# Design review: a minibinder for an actinomycete metallopeptidase

The target was a metallopeptidase from Actinomycetes, and the sequence used may represent just one domain of the protein.

Target sequence: MGFSALEMWSTELGITVSVAPEPQNSDYESGLAQVEGHEWHVRTGRNTPSKPGAFVAFWQRGVGGQTQPFSDDGMNAGLLVFVRNDVRRGLFRFSAGHLAELGITAADGQPGKRGFRVYPSWCEGLNSQARAMQRAQSSAFEEY

Starting binder, a helical design of 93 residues: MSEEEKARQVEEFLKRYGKKRTFRLLREIARRVGGEKGRRLEKLIEKVEEDPSNARELIRFLKESGLKEKFREYYEEGDDDVYSVMVLLFQLA

The target site was made up of strands and their surrounding loops. The strands contributed F55, A57, Q66, T67, G115 and R117, while the loops supplied residues including D27, Y28, R46, K51, W59 and the stretch from Q110 to R114.

All structures and binding effects described here came from computation, and nothing was measured in the laboratory. Each trial mutated the binder and was compared with the baseline, meaning the best design up to that point. The first baseline was the starting binder, which could not be placed on the target with confidence.

## Trial 1: S84V

S84V, in helix 6 of the binder, was predicted to diminish binding. It exchanged a small hydroxyl side chain for a branched, nonpolar one that is less comfortable in a helix. Neither version had a dependable placement on the target, so no contact could explain the drop. S84 was retained.

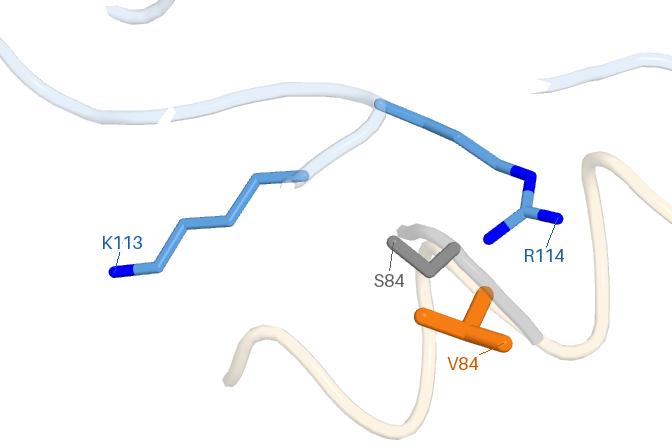
S84V near target K113 and R114, with the old side chain in gray, the new one in orange and target residues in blue. The close-ups each come from a single predicted structure, whose polar contacts are dashed; the text goes by what most predictions agree on, which may be fewer bonds.

## Trial 2: Y83F and V87Q

With Y83F and V87Q together, computed binding went down. The first mutation removed a ring hydroxyl, and the second put a polar amide in place of a hydrophobic group one turn further along helix 6. The binder's position remained uncertain, and the two effects could not be separated. Both mutations were dropped.

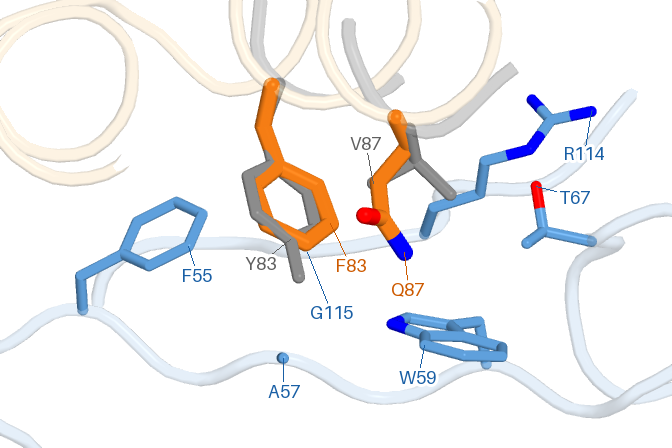
Y83F and V87Q with target F55, A57, W59, T67, R114 and G115.

## Trial 3: V87L

V87L left computed binding essentially unchanged. Leucine kept this helix 6 position hydrophobic and extended it by a carbon, but the model still found no convincing way to dock the binder. The baseline kept its valine.

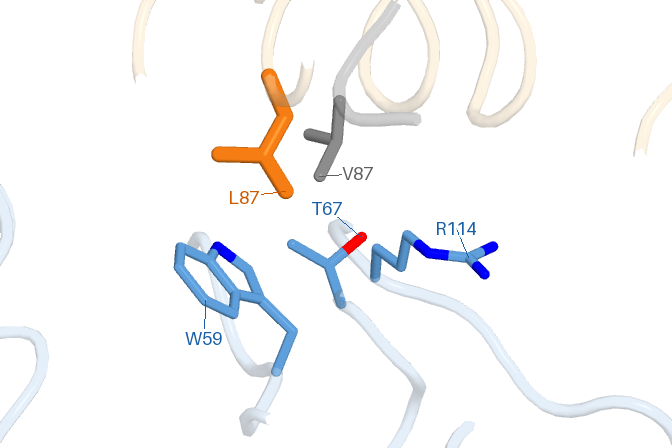
V87L beside target W59, T67 and R114.

## Trial 4: V87A

Shortening the same side chain with V87A was predicted to diminish binding. Alanine suits a helix but offers little surface for packing. Since leucine had been tolerated, the result suggested that position 87 needed some hydrophobic bulk, although no trustworthy complex was available to confirm this. The mutation was discarded.

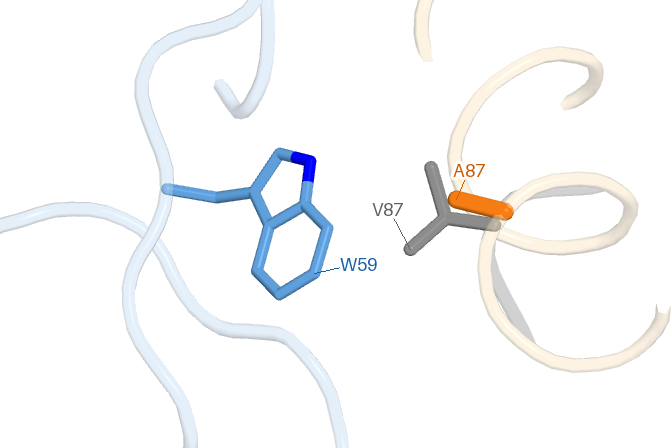
V87A near target W59, with the old binder laid onto the new pose.

## Trial 5: E76L and D80Q

Computed binding fell when E76L was combined with D80Q. Each removed a negative charge from the binder, one in helix 5 and the other in the loop leading to helix 6. With the docking unresolved before and after, the loss could not be traced to a contact or to either mutation. Neither was adopted.

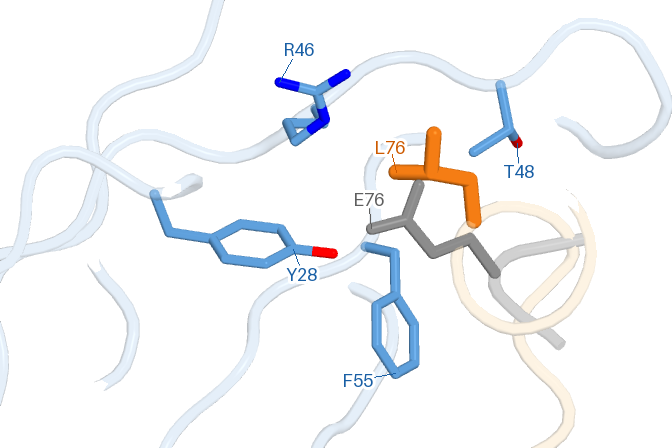
E76L with target Y28, R46, T48 and F55.

## Trial 6: Q9E and Y83F

The pairing of Q9E with Y83F was predicted to diminish binding. It added a negative charge to helix 1 and again removed the hydroxyl at position 83. Y83F had now appeared in two unfavorable pairs, but never alone, and there was still no reliable interface to inspect. The starting binder remained the baseline.

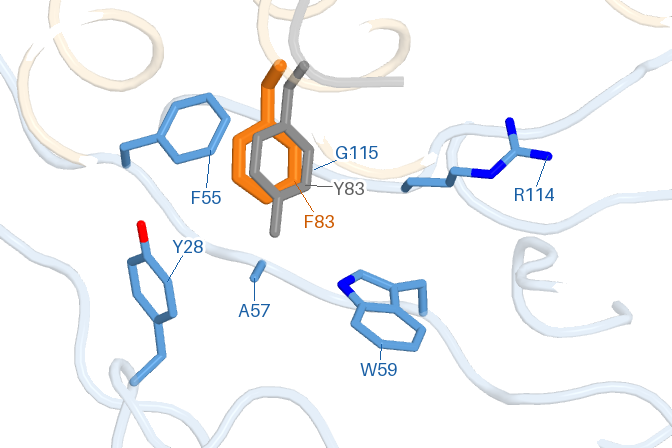
Y83F among target Y28, F55, A57, W59, R114 and G115.

## Trial 7: Q91R

Q91R lowered computed binding. Near the end of helix 6, it replaced a neutral amide, able to both donate and accept hydrogen bonds, with a longer, positively charged donor. The models were too uncertain to show which difference mattered, and Q91 stayed.

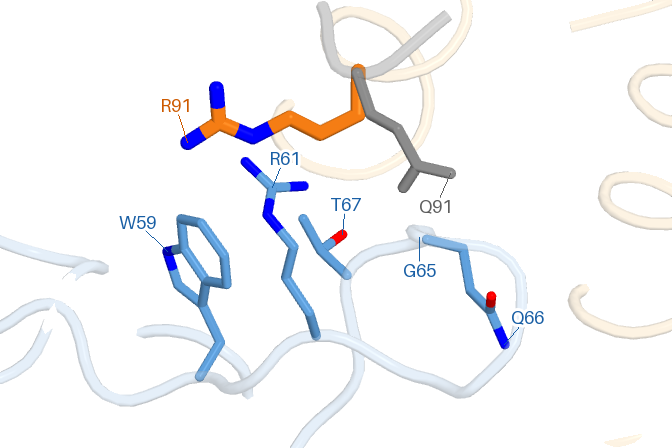
Q91R with target W59, R61, G65, Q66 and T67.

## Trial 8: F13H and E77L

For F13H with E77L, computed binding went down. Helix 1 exchanged a hydrophobic ring for a smaller, more polar one, while helix 5 lost an acid to a leucine. Either could have affected the binder's fold or its surface, but no credible bound arrangement emerged to distinguish the possibilities. The pair was set aside.

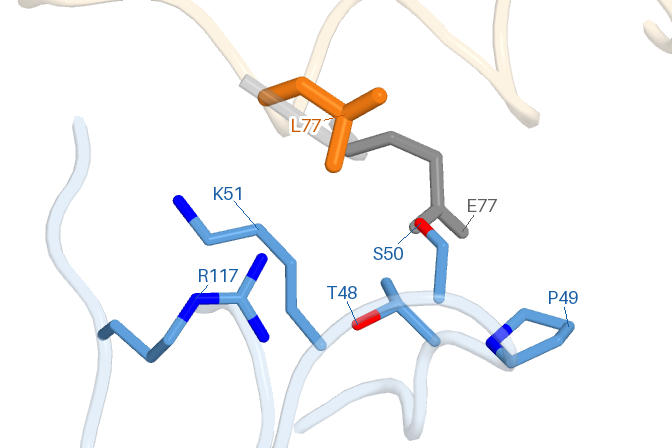
E77L near target T48, P49, S50, K51 and R117.

## Trial 9: G78W and Y83V

Together, G78W and Y83V were predicted to diminish binding. A bulky tryptophan replaced the flexible glycine in the loop after helix 5, and helix 6 lost an aromatic ring. Glycine can adopt turn geometries that strain other residues, so loop distortion was one possible cause. The unresolved docking gave no evidence either way, and neither mutation was kept.

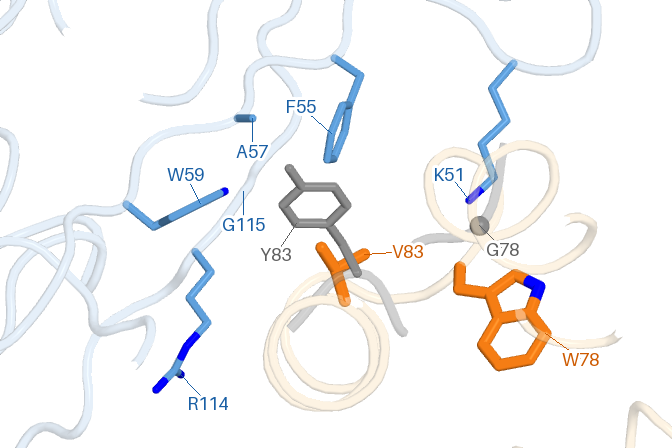
G78W and Y83V with target K51, F55, A57, W59, R114 and G115.

## Trial 10: S84D

S84D was predicted to boost binding greatly. The binder now took up a well-defined position, in which D84 on helix 6 formed a salt bridge with target R114, hydrogen-bonded to that residue's backbone and lay against it.

A short carboxylate can satisfy both an arginine's positive charge and a nearby backbone NH. Serine lacks the charge and valine can do neither job, which plausibly explained why only aspartate, of the three, anchored the binder. The S84D design became the baseline.

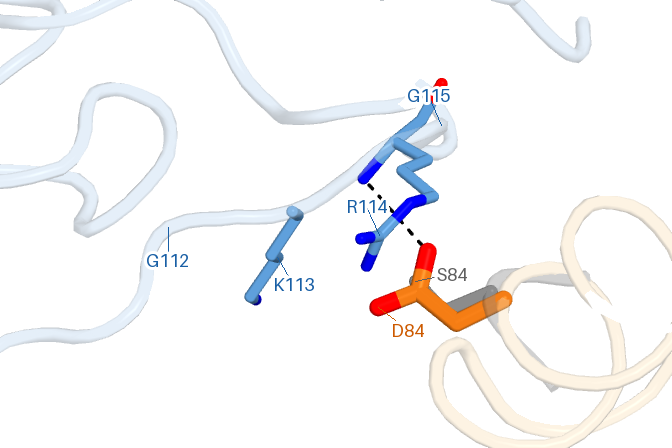
S84D next to target G112, K113, R114 and G115.

## Trial 11: Q9S and E76R

Computed binding dropped sharply with Q9S and E76R. In the baseline, binder Q9 hydrogen-bonded to the backbone of target T67. Binder E76 made a salt bridge with target R46, hydrogen-bonded to Y28 and rested against F55, while its backbone bonded to R117.

After the mutations, the binder could no longer be placed reliably. An arginine at position 76 might have been repelled by target R46 and R117, and serine might have been too short to reach T67, but the trial did not separate these ideas. Both mutations were rejected.

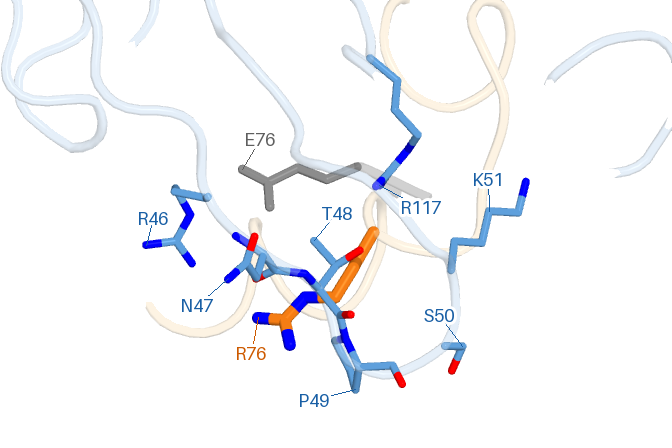
E76R near target R46, T48, K51 and R117, with the variant laid onto the earlier design's pose.

## Trial 12: Y83F

On its own in the S84D baseline, Y83F was predicted to diminish binding severely. Binder Y83 had nestled against target F55, R114 and G115, and with phenylalanine the docking became uncertain again. The contacts did not explain this, since the ring was preserved and the missing hydroxyl had shown no hydrogen bond to the target. The baseline stood.

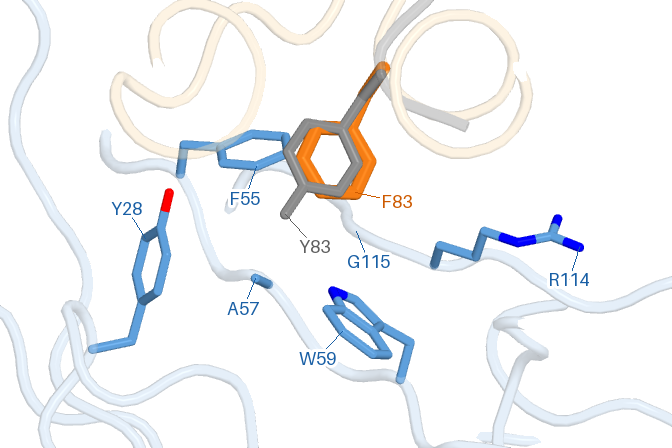
Y83F surrounded by target Y28, F55, A57, W59, R114 and G115.

## Trial 13: M1R and E77W

M1R with E77W sent computed binding steeply down. Binder M1, at the N-terminus, had touched target Q66 and shared a backbone hydrogen bond with G64. Binder E77 had sat against target T48, S50 and K51, hydrogen-bonding to the side chains of T48 and S50 and the backbone of S50 and K51.

The variant had no well-supported placement. A carboxylate suits a loop lined with hydrogen-bond donors, and neither tryptophan nor the leucine of trial 8 could accept those bonds. That was a reasonable suspicion, though position 77 was never mutated alone. The pair was not carried forward.

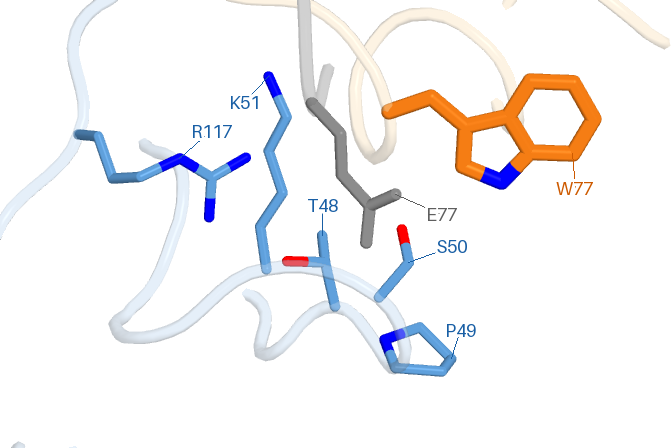
E77W by target T48, P49, S50, K51 and R117.

## Trial 14: F90M

F90M was predicted to diminish binding substantially. Neither residue at this helix 6 position made consistent contact with the target, yet the interface changed. Binder Y83 gained packing against target A57 and W59, while hydrogen bonds disappeared between binder M1 and target G64, binder Q9 and target T67, and binder R32 and target S50.

The effect was presumably indirect, perhaps because the phenylalanine ring helped hold the binder's helices in place. F90 was retained.

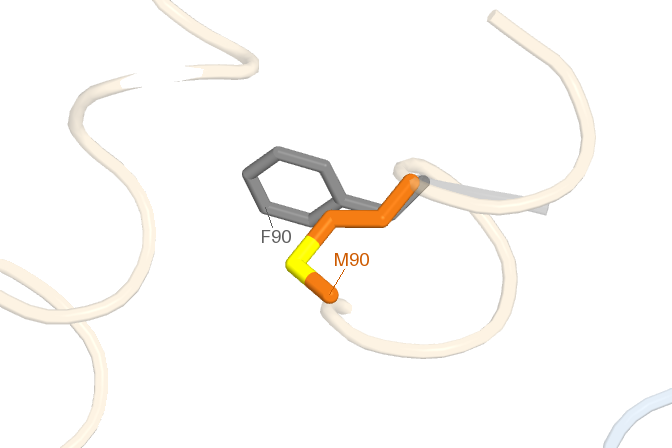
F90M, with no target residue close enough to be drawn.

## Trial 15: E76L and Y83F

When E76L and Y83F were made together, computed binding went up. The binder shifted on the target. L76 gave up the glutamate's salt bridge with target R46 and its contacts with Y28, F55 and R117, leaning instead against D27 and R46. F83 kept the ring's contacts with target F55, R114 and G115 and added A57.

Elsewhere, binder Y75 gained packing against target Y28 and a hydrogen bond to W59, and the backbone of binder G78 bonded to target R117. Binder M1 and Q9 lost their contacts with target G64, Q66 and T67.

Y83F alone had been very unfavorable in this same baseline, so its effect depended on position 76. Leucine may have permitted a different seating that suited phenylalanine. E76L was never tested alone, and it had not helped alongside D80Q in the starting binder, so the gain belonged to the pair. Both joined S84D in the baseline.

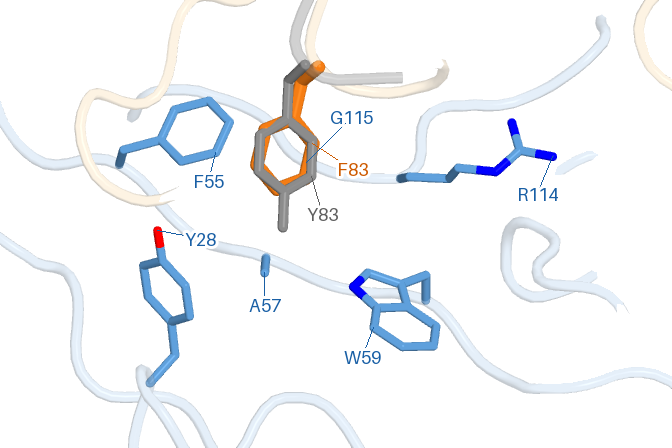
Y83F with target Y28, F55, A57, W59, R114 and G115.

## Trial 16: V87M

V87M was predicted to boost binding. Methionine touched the same target residues as valine had: W59, T67 and R114. On helix 1, binder Y17 gained packing against target P111 and hydrogen bonds to the backbone of P111 and G112. Binder F83 lost contact with target A57, and binder Q91 lost a hydrogen bond to target R61.

A long, flexible, nonpolar side chain may have fitted better between the tryptophan ring and the arginine's aliphatic stem. This agreed with the earlier decline for alanine and tolerance of leucine, although those trials used the starting binder. V87M was carried forward.

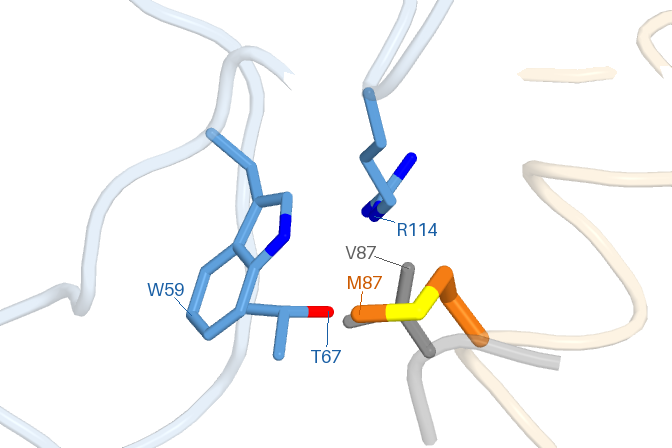
V87M alongside target W59, T67 and R114.

## Trial 17: R72S

With R72S, computed binding went down by a wide margin. Binder R72, in helix 5, had formed a salt bridge with target D27, and the variant could not be docked with confidence. Serine has neither the charge nor the reach of arginine, so the loss of that bridge was the likely cause. R72 was kept.

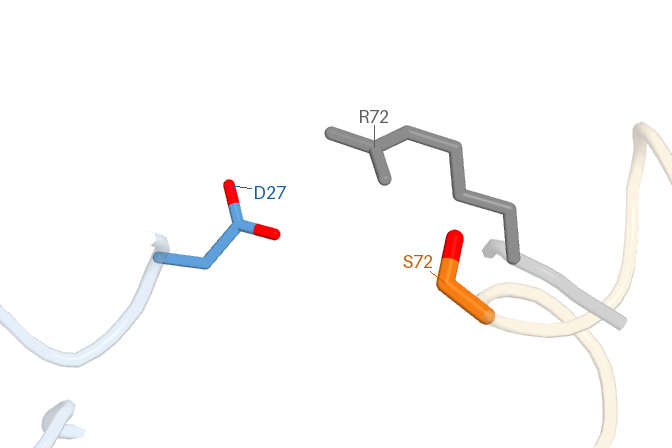
R72S near target D27, with the variant laid onto the earlier design's pose.

## The resulting design

The best design came from trial 16 and carried E76L, Y83F, S84D and V87M. It had a confidently modelled interface, and its predicted binding was far better than that of the starting binder.

Final sequence: MSEEEKARQVEEFLKRYGKKRTFRLLREIARRVGGEKGRRLEKLIEKVEEDPSNARELIRFLKESGLKEKFREYYLEGDDDVFDVMMLLFQLA

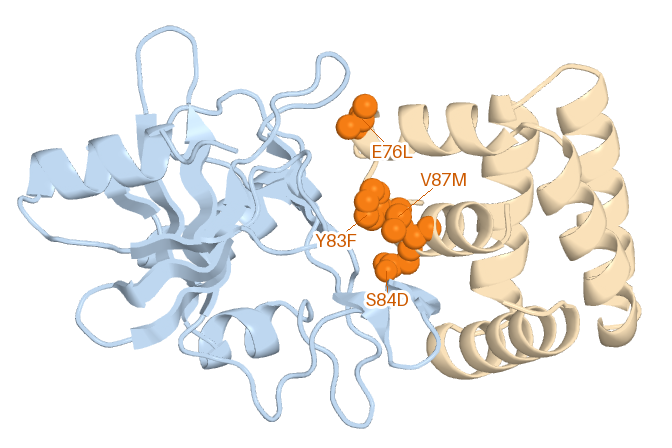
The whole final complex, with the target in pale blue, the binder in pale orange and side chains that differ from the start as orange spheres.

## What the target wants from a binder

The predictions favored charged anchors around a hydrophobic center. The clearest needs, each supported by a single mutation, were an aspartate at binder position 84 for target R114 and an arginine at position 72 for target D27. In the center, they favored methionine at 87 against target W59, T67 and R114, and an aromatic ring at 83 against F55, R114 and G115. Phenylalanine at 83 was preferred only when accompanied by leucine at 76.

Other modelled contacts supported the interface but were less directly tested. Binder D79, D80 and D81 formed an acidic loop that paired with target K51, with D80 also reaching R117. Binder Y75 lay against target D27, Y28, A57 and W59, binder R16 and Y17 held the target backbone around P111, and the amide of binder Q91 hydrogen-bonded to target T67.

The predictions argued against valine at binder position 84, serine at 72, alanine at 87, arginine at 91 and Y83F by itself. Arginine at 76 and large nonpolar residues at 77 or 78 were also suspect, though seen only in pairs. Finally, the predictions favored keeping F90, which mattered even without steady contact with the target.